Nanobody variants against a Lactobacillaceae nucleoid-associated protein

The target is the nucleoid-associated protein FC27_GL000577 from Lactobacillaceae.

Target sequence: MSKGPNFGNMGGNMADLMRQAQKMQQQVQEAQNEIKNSEYEGKAAGDLVTVKINGERKVTDLKIAEKLIDPDDPDTLQDMVIMALNDANDKMMEDQKNKLGQYAGGLGGMNGMM

Starting nanobody, numbered sequentially along the chain: QVQLQESGGGLVQPGGSLRLSCAASGFSLKYNNMSWVRQAPGEGREWVSYIRNVKNTTYYADSVKGRFTIARDNVKNTLYLLMDSLKSDDTAVYYCARSVMLRKGRGLRFIFDVWGQGTQVTVSS

Structure prediction before any mutation:
């Protein structure tokens, strides 16, 4: 405690670093919550199939045009569903990059400092 | 706005080659199946070729099999038709179309929902 003012000032620099780390962690959490609450729509083949997924990677809606429903041709429907799902996933992954990409290296750097 | 625009048509001698391009806008070729369809003077439209996105499988009408190649470039969002060994019977307006091929019994059916403006190919001596 005899170095309290110096440790107070050194604790001030350390406290500033900890406040910056906490703020970054809060910003990451807010971005993750935004993604979690987001919905992404994929489409395929002339918009004949649409799919919605959320940021938790759950499929929440699937719509298929009646003209694709043919018991003699299941392969076409399967292809369209695959394509719509991949489209939705690509959109979700792009949104994740847009919202979280700036933090990827920062959290790793903060670990190195702590 | 969804649009298709063909280019690359022209006049060519029998045995010659052409490459048609089809630029897509308003949607991605990456997740859509596409066709080339042609219409000769005074005739109905004839399906020429189809590319299936999943597995990248290609299909051709018997009249062009072995001579024509359908391809796509997902980066440029452009569909191609490479035409070799052209004959006078290949003279037509060539359209690209967003399409779904359906199998019904022994036959093939197509759903076409977006059409290009077409490009003229003329094969003459």
């Amino acid at each position: 405690m005899s170095k309290g003012p110096n440790f107070g000032n050194m604790g001030g620099n350390m406290a500033d670093l900890m406040r910056q780390a906490q703020k970054m962690q809060q910003q990451v959490q807010e971005a993750q919550n935004e993604i979690k609450n987001s919905e992404y729509e994929g489409k395929a083949a002339g918009d004949l199939v649409t799919v919605k997924i959320n940021g938790e990677r759950k499929v929440t809606d699937l719509k298929i045009a009646e003209k694709l429903i043919d018991p003699d041709d299941p392969d076409t429907l399967q292809d369209m569903v695959i394509m719509a799902l991949n489209d939705a996933n690509d959109k979700m992954m792009e949104d994740q990059k847009n919202k979280l990409g700036q933090y990827a290296g920062g959290l790793g750097g903060m670990n190195g400092m702590m | 706005q969804v649009q298709l625009q063909e280019s690359g048509g022209g006049l060519v001698q029998p045995g010659g080659s052409l490459r048609l391009s089809c630029a897509a806008s308003g949607f991605s070729l990456k997740y859509n199946n596409m066709s080339w369809v042609r219409q000769a003077p005074g005739e109905g439209r004839e399906w020429v070729s189809y590319i299936r996105n999943v597995k990248n499988t290609t299909y051709y009408a018997d009249s062009v099999k072995g001579r024509f190649t359908i391809a796509r470039d997902n980066v440029k969002n452009t569909l191609y038709l490479l035409m070799d060994s052209l004959k006078s019977d290949d003279t037509a307006v060539y359209y690209c179309a967003r399409s779904v091929m359906l199998r019904k019994g022994r036959g093939l059916r197509f759903i076409f929902d977006v059409w290009g403006q077409g490009t003229q190919v003329t094969v003459s001596s």

Every structure and outcome here is a computed prediction, and nothing has been measured.

Problem. How does the nanobody fare with Arg52Tyr + Met101Ser, in CDR2 and CDR3?

Solution. The variant is about level by the score, so the start remains the current lead. Arg52's salt bridge to target Asp79 becomes a hydrogen bond, and the tyrosine rests against target Asp79 and Met80, perhaps compensating for the lost charge. Position 101 loses its backbone hydrogen bond to target Thr76.

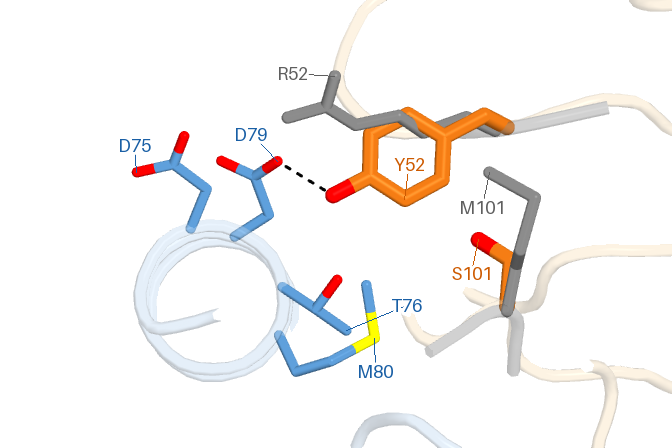
Arg52Tyr + Met101Ser, with old side chains gray, new ones orange, and target residues including Thr76, Asp79 and Met80 blue. In every panel, a dashed line is a polar contact in that particular model; some don't hold up in repeat predictions, and the text doesn't count them.

Problem. What about Lys55Arg + Lys104Pro, in the same loops?

Solution. This variant is superior by the score and becomes the current lead. Lys55 has no stable partner, whereas Arg55 forms salt bridges with target Asp75 and Asp79. Position 104 stays peripheral, but neighboring Arg103 gains salt bridges to target Asp70 and Asp72, possibly because proline shapes the loop. Either edit could be responsible.

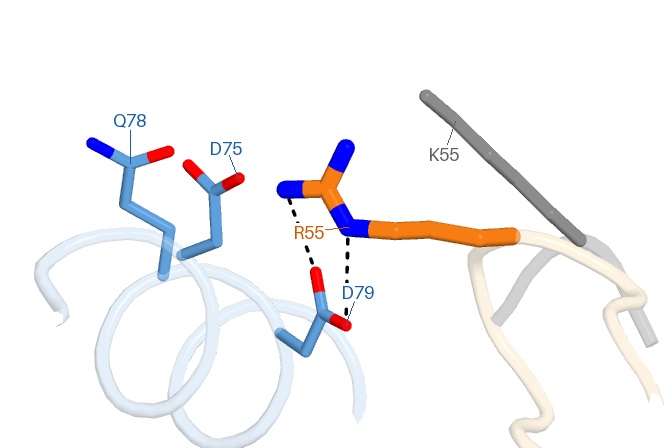
Lys55Arg beside target Asp75, Gln78 and Asp79.

Problem. What follows from Val54Phe + Arg55Thr in CDR2?

Solution. The result is inferior by the score, with no reliable placement on the target. In the current lead, Val54 nestles against target Asp79, Ile82 and Met83. A ring might crowd that site, and threonine cannot keep arginine's salt bridges.

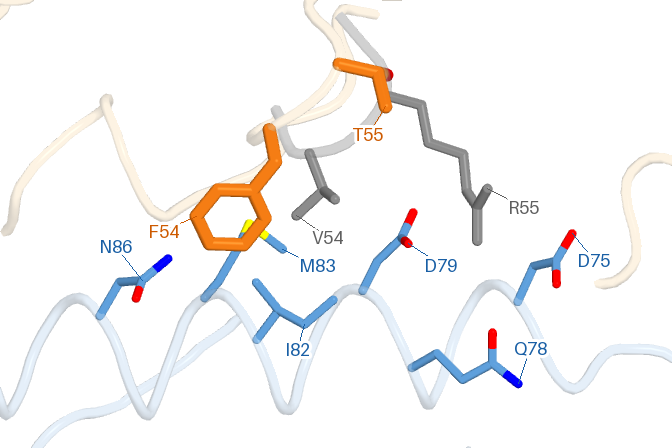
Val54Phe + Arg55Thr laid onto the earlier design's pose, near target Asp75, Asp79, Ile82 and Met83.

Problem. How does CDR3 respond to Val100Tyr?

Solution. The variant is far inferior by the score. Val100 lies against target Met80, where tyrosine may be too large, though the variant's pose is too uncertain to confirm this.

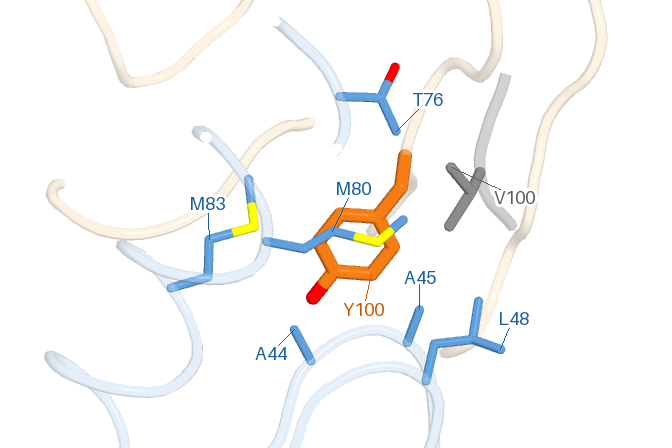
Val100Tyr near target Ala45 and Met80.

Problem. What does Asn33Asp do in CDR1?

Solution. It is superior by the score and is carried forward. Both residues only graze target Met80 and Met83. Binder Arg52 gains packing against target Asp79, while binder Arg55 loses target Asp75 and binder Arg98 loses target Ala45. These contacts do not explain the gain.

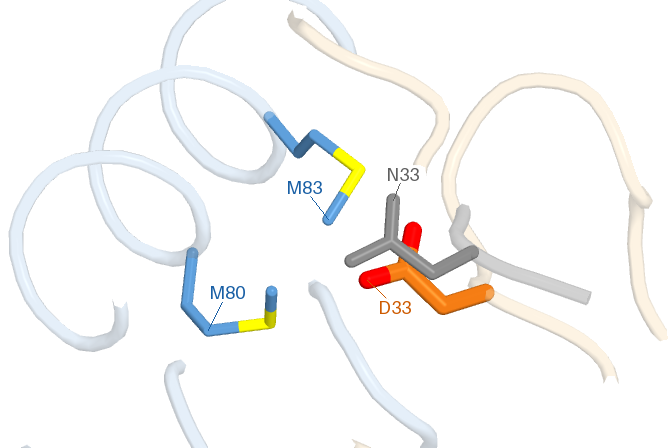
Asn33Asp beside target Met80 and Met83.

Problem. And Asn53Val in CDR2?

Solution. Superior by the score, it joins the current lead. Both side chains lie against target Met83, but nonpolar valine probably suits that greasy methionine better than an amide does.

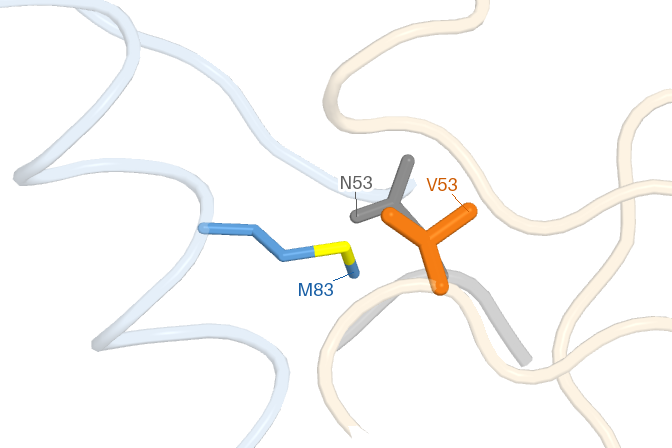
Asn53Val beside target Met83.

Problem. Where does Leu102His, in CDR3, leave the design?

Solution. It leaves it inferior by the score. Leucine only brushes target Leu68, Asp73 and Thr76, whereas histidine leans on Leu68 and hydrogen-bonds to Asp73. The added contacts may not repay the cost of removing water from a polar ring.

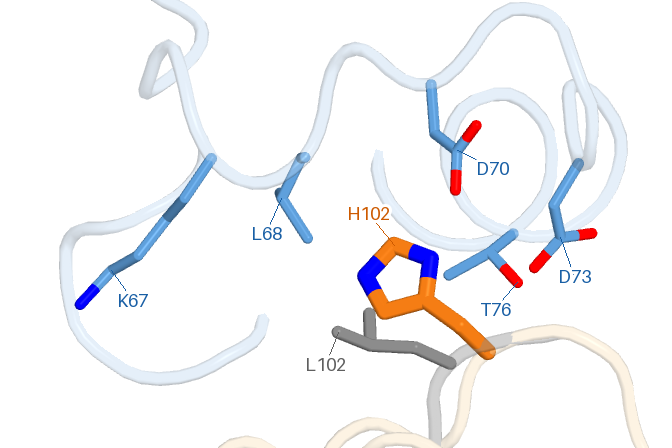
Leu102His near target Leu68, Asp73 and Thr76.

Problem. Does Arg106Leu in CDR3 make a difference?

Solution. By the score it makes little, and the current lead stays. Arginine's hydrogen bond to the backbone of target Asp72 disappears and leucine finds no lasting partner, so that bond seems dispensable.

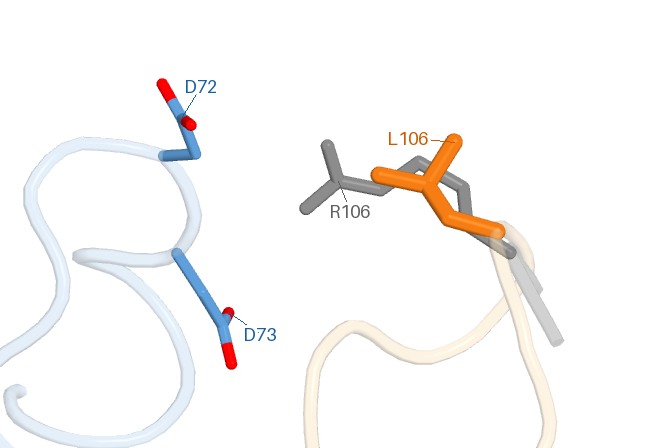
Arg106Leu near target Asp72 and Asp73.

Problem. What comes of Arg103Asn + Pro104Glu in that loop?

Solution. The pair is inferior by the score. Position 103 keeps its backbone hydrogen bond to target Asp73 but loses its packing there and its salt bridge to target Asp70. Glu104 gives up proline's light contacts. Making the loop more negative probably suits this acidic patch poorly.

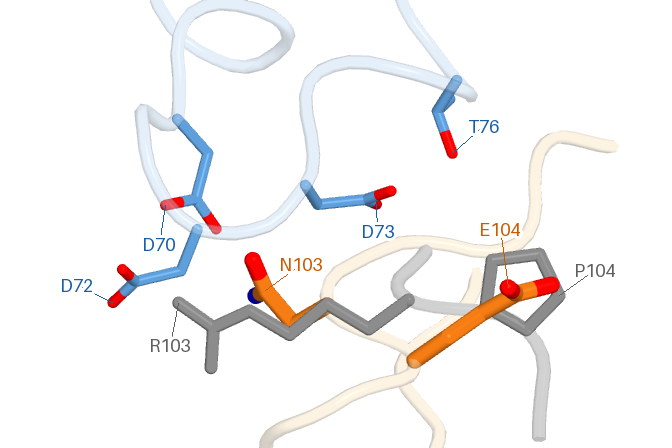
Arg103Asn + Pro104Glu near target Asp70, Asp72 and Asp73.

Problem. How does Met101His + Leu102Gln, also in CDR3, compare?

Solution. It is far inferior by the score. Glancing contacts give way to hydrogen bonds, from the His101 backbone to target Thr76 and from Gln102 to the backbone of target Lys67. However, binder Asp33 now approaches target Asp79. Charge repulsion or lost hydrophobic character could outweigh the new bonds.

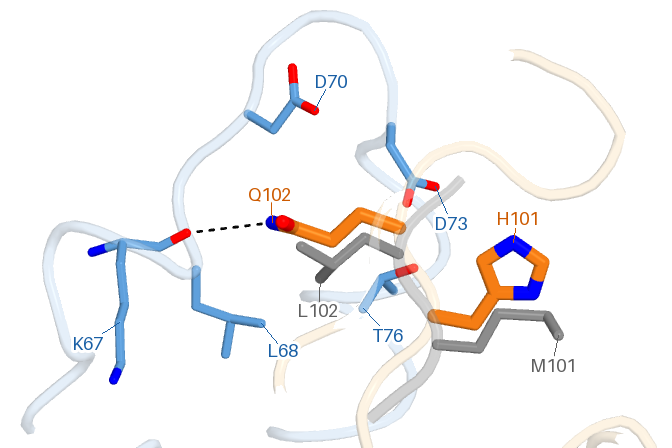
Met101His + Leu102Gln near target Lys67, Leu68 and Thr76.

Problem. What if Arg55Lys returns lysine to CDR2?

Solution. The variant is roughly tied by the score, and arginine is retained. Lysine loses the packing and salt bridge with target Asp79, so these appear unnecessary in the current lead.

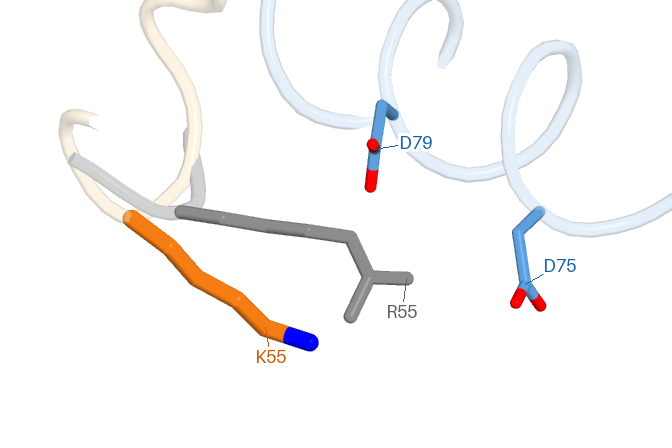
Arg55Lys near target Asp75 and Asp79.

Problem. What happens with Arg52Asn + Ile111Met, in CDR2 and CDR3?

Solution. By the score, this is far inferior. Arg52 hydrogen-bonds to target Thr76, lies across Asp79 and Met80, and pairs with Asp79's charge. The shorter asparagine offers only a hydrogen bond to Asp79. Met111 keeps isoleucine's contact with target Lys67 but loses target Leu48. Either loss may matter.

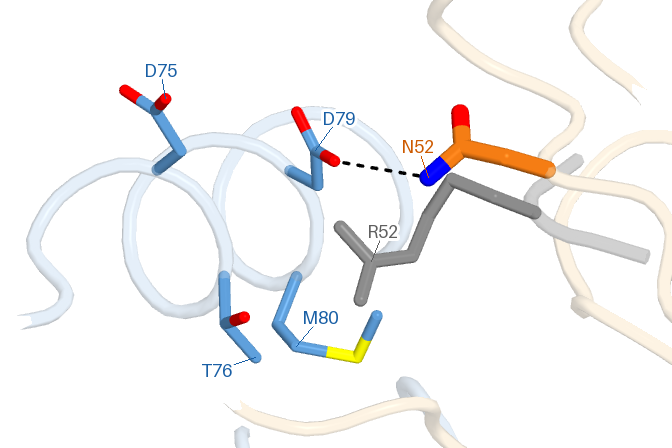
Arg52Asn near target Thr76, Asp79 and Met80.

Problem. How does CDR1 take Tyr31Glu?

Solution. The variant is far inferior by the score and has no dependable pose. Tyr31 lies along target Met83, Asn86, Asp87 and Asp90, hydrogen-bonding to the last. Those aspartates would probably repel glutamate.

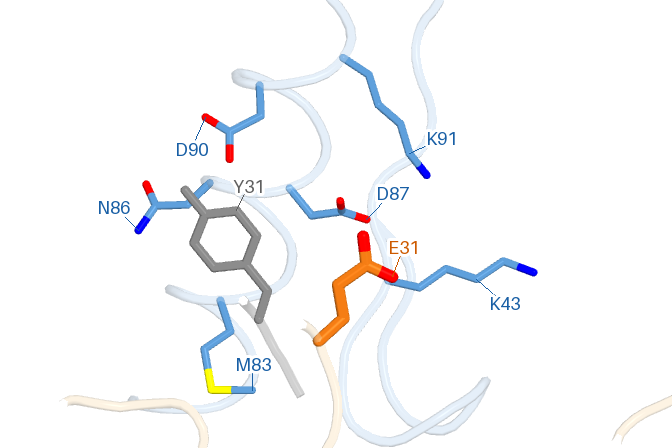
Tyr31Glu near target Met83, Asn86, Asp87 and Asp90.

Problem. What is the effect of Lys30Ser + Val54Ile, in CDR1 and CDR2?

Solution. The pair is about even by the score and is not kept. Serine drops lysine's salt bridge to target Asp90, while isoleucine preserves valine's contacts with target Asp79, Ile82 and Met83, suggesting room for a slightly larger branched side chain.

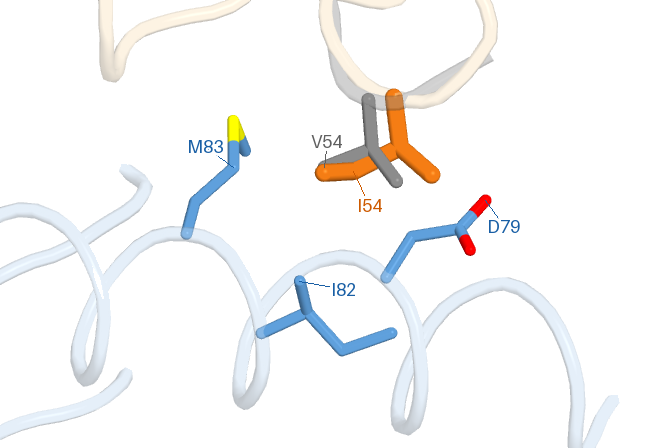
Val54Ile beside target Asp79, Ile82 and Met83.

Problem. Where does Arg55Asn + Arg106Tyr, in CDR2 and CDR3, stand?

Solution. It stands far inferior by the score. Position 55 loses its salt bridge to target Asp79, and Tyr106 merely skims target Asp72 where arginine makes a hydrogen bond. Both arginines are replaceable in other variants, so wider changes may matter more: binder Arg52 loses its bond to target Thr76, and binder Val54 leaves target Ile82 and Met83.

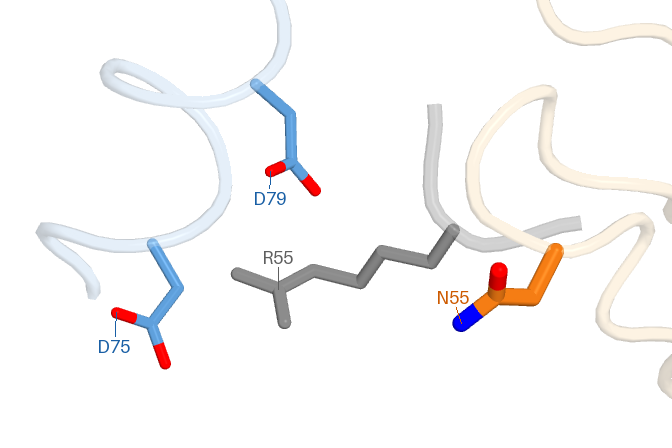
Arg55Asn near target Asp75 and Asp79.

Problem. What does Val100Gln bring to CDR3?

Solution. It gives a variant far inferior by the score, whose placement is uncertain. Val100 here fits against target Ala45 and Met80. Taken with the tyrosine result, this suggests a site for a small nonpolar residue.

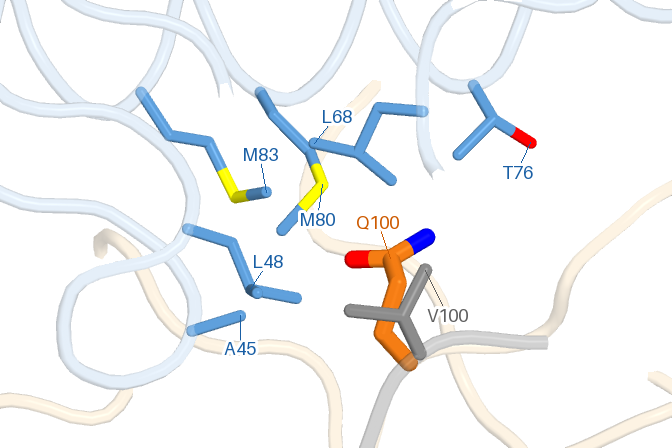
Val100Gln near target Ala45, Leu68 and Met80.

Problem. How about Asn32Phe in CDR1?

Solution. The score places it far inferior, and no trustworthy pose emerges. Asn32 hydrogen-bonds to the backbone of target Ala45. A phenyl ring cannot make such a bond and may crowd that target loop.

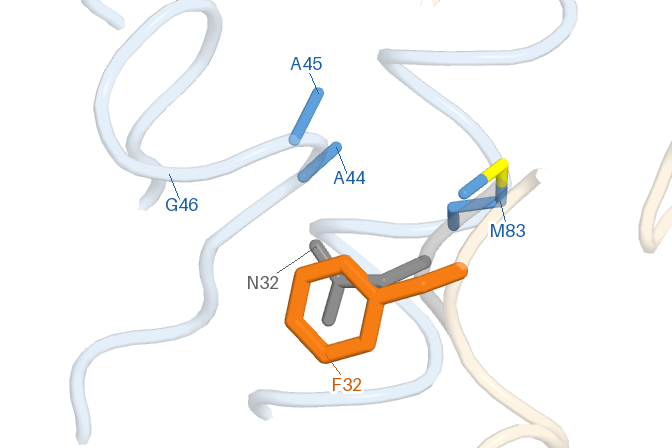
Asn32Phe near target Ala44, Ala45 and Gly46.

Problem. What results from Tyr31Asn + Leu102Phe, in CDR1 and CDR3?

Solution. The variant is superior by the score and becomes the current lead. Asn31 trades tyrosine's broad helix contact for hydrogen bonds to target Asp87 and the Lys43 backbone, while its own backbone bonds to that of target Ala45. Phe102 settles against target Leu68, Asp70 and Thr76, where leucine has little contact. Binder Asn32 also gains a bond to the target Gly46 backbone, and binder Val100 reaches target Leu68. Neither edit can be credited alone.

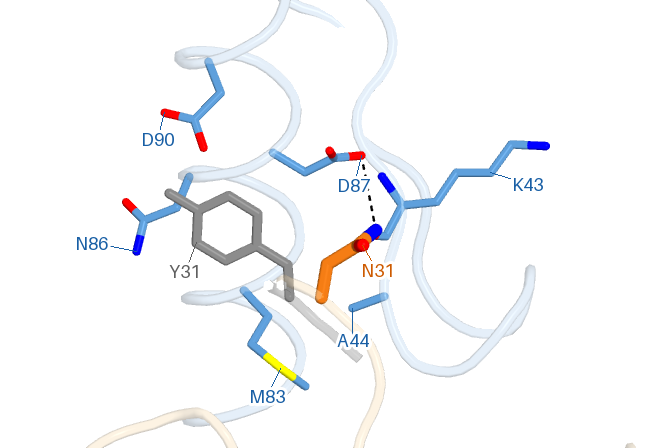
Tyr31Asn near target Lys43, Asp87 and Asp90.

This variant is the best overall, far superior to the start by the score, and its interface is predicted with confidence. It carries Tyr31Asn + Asn33Asp + Asn53Val + Lys55Arg + Leu102Phe + Lys104Pro.

Final sequence: QVQLQESGGGLVQPGGSLRLSCAASGFSLKNNDMSWVRQAPGEGREWVSYIRVVRNTTYYADSVKGRFTIARDNVKNTLYLLMDSLKSDDTAVYYCARSVMFRPGRGLRFIFDVWGQGTQVTVSS

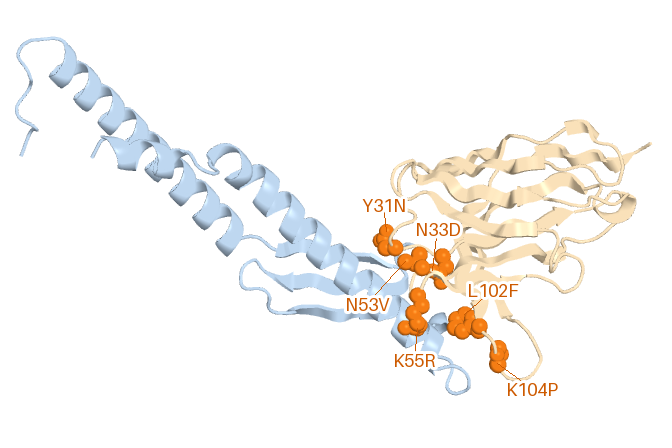
The whole final complex, with the target pale blue, the binder pale orange and side chains that differ from the start as orange spheres.

What does this target want from a binder? The predictions favor compact nonpolar side chains at binder positions 53, 54 and 100, against target Met80, Ile82 and Met83. In CDR1 they favor small polar residues: Asn31 and Asn32 bonding to the target backbone around Ala45, and Asp33 for reasons that remain unclear. The best design also sets Arg52 against target Asp79, Phe102 against target Leu68, Ile111 against target Leu48, and CDR3 arginines by the acidic target loop around Asp70, although the variants do not isolate these contributions.

The predictions disfavor a large or polar side chain at binder position 100, a bulky ring at 32, an acid at 31 and probably polar residues at 102. Individual positive charges at 30, 55 and 106 appear expendable, and extra hydrogen bonds alone do not ensure stronger predicted binding.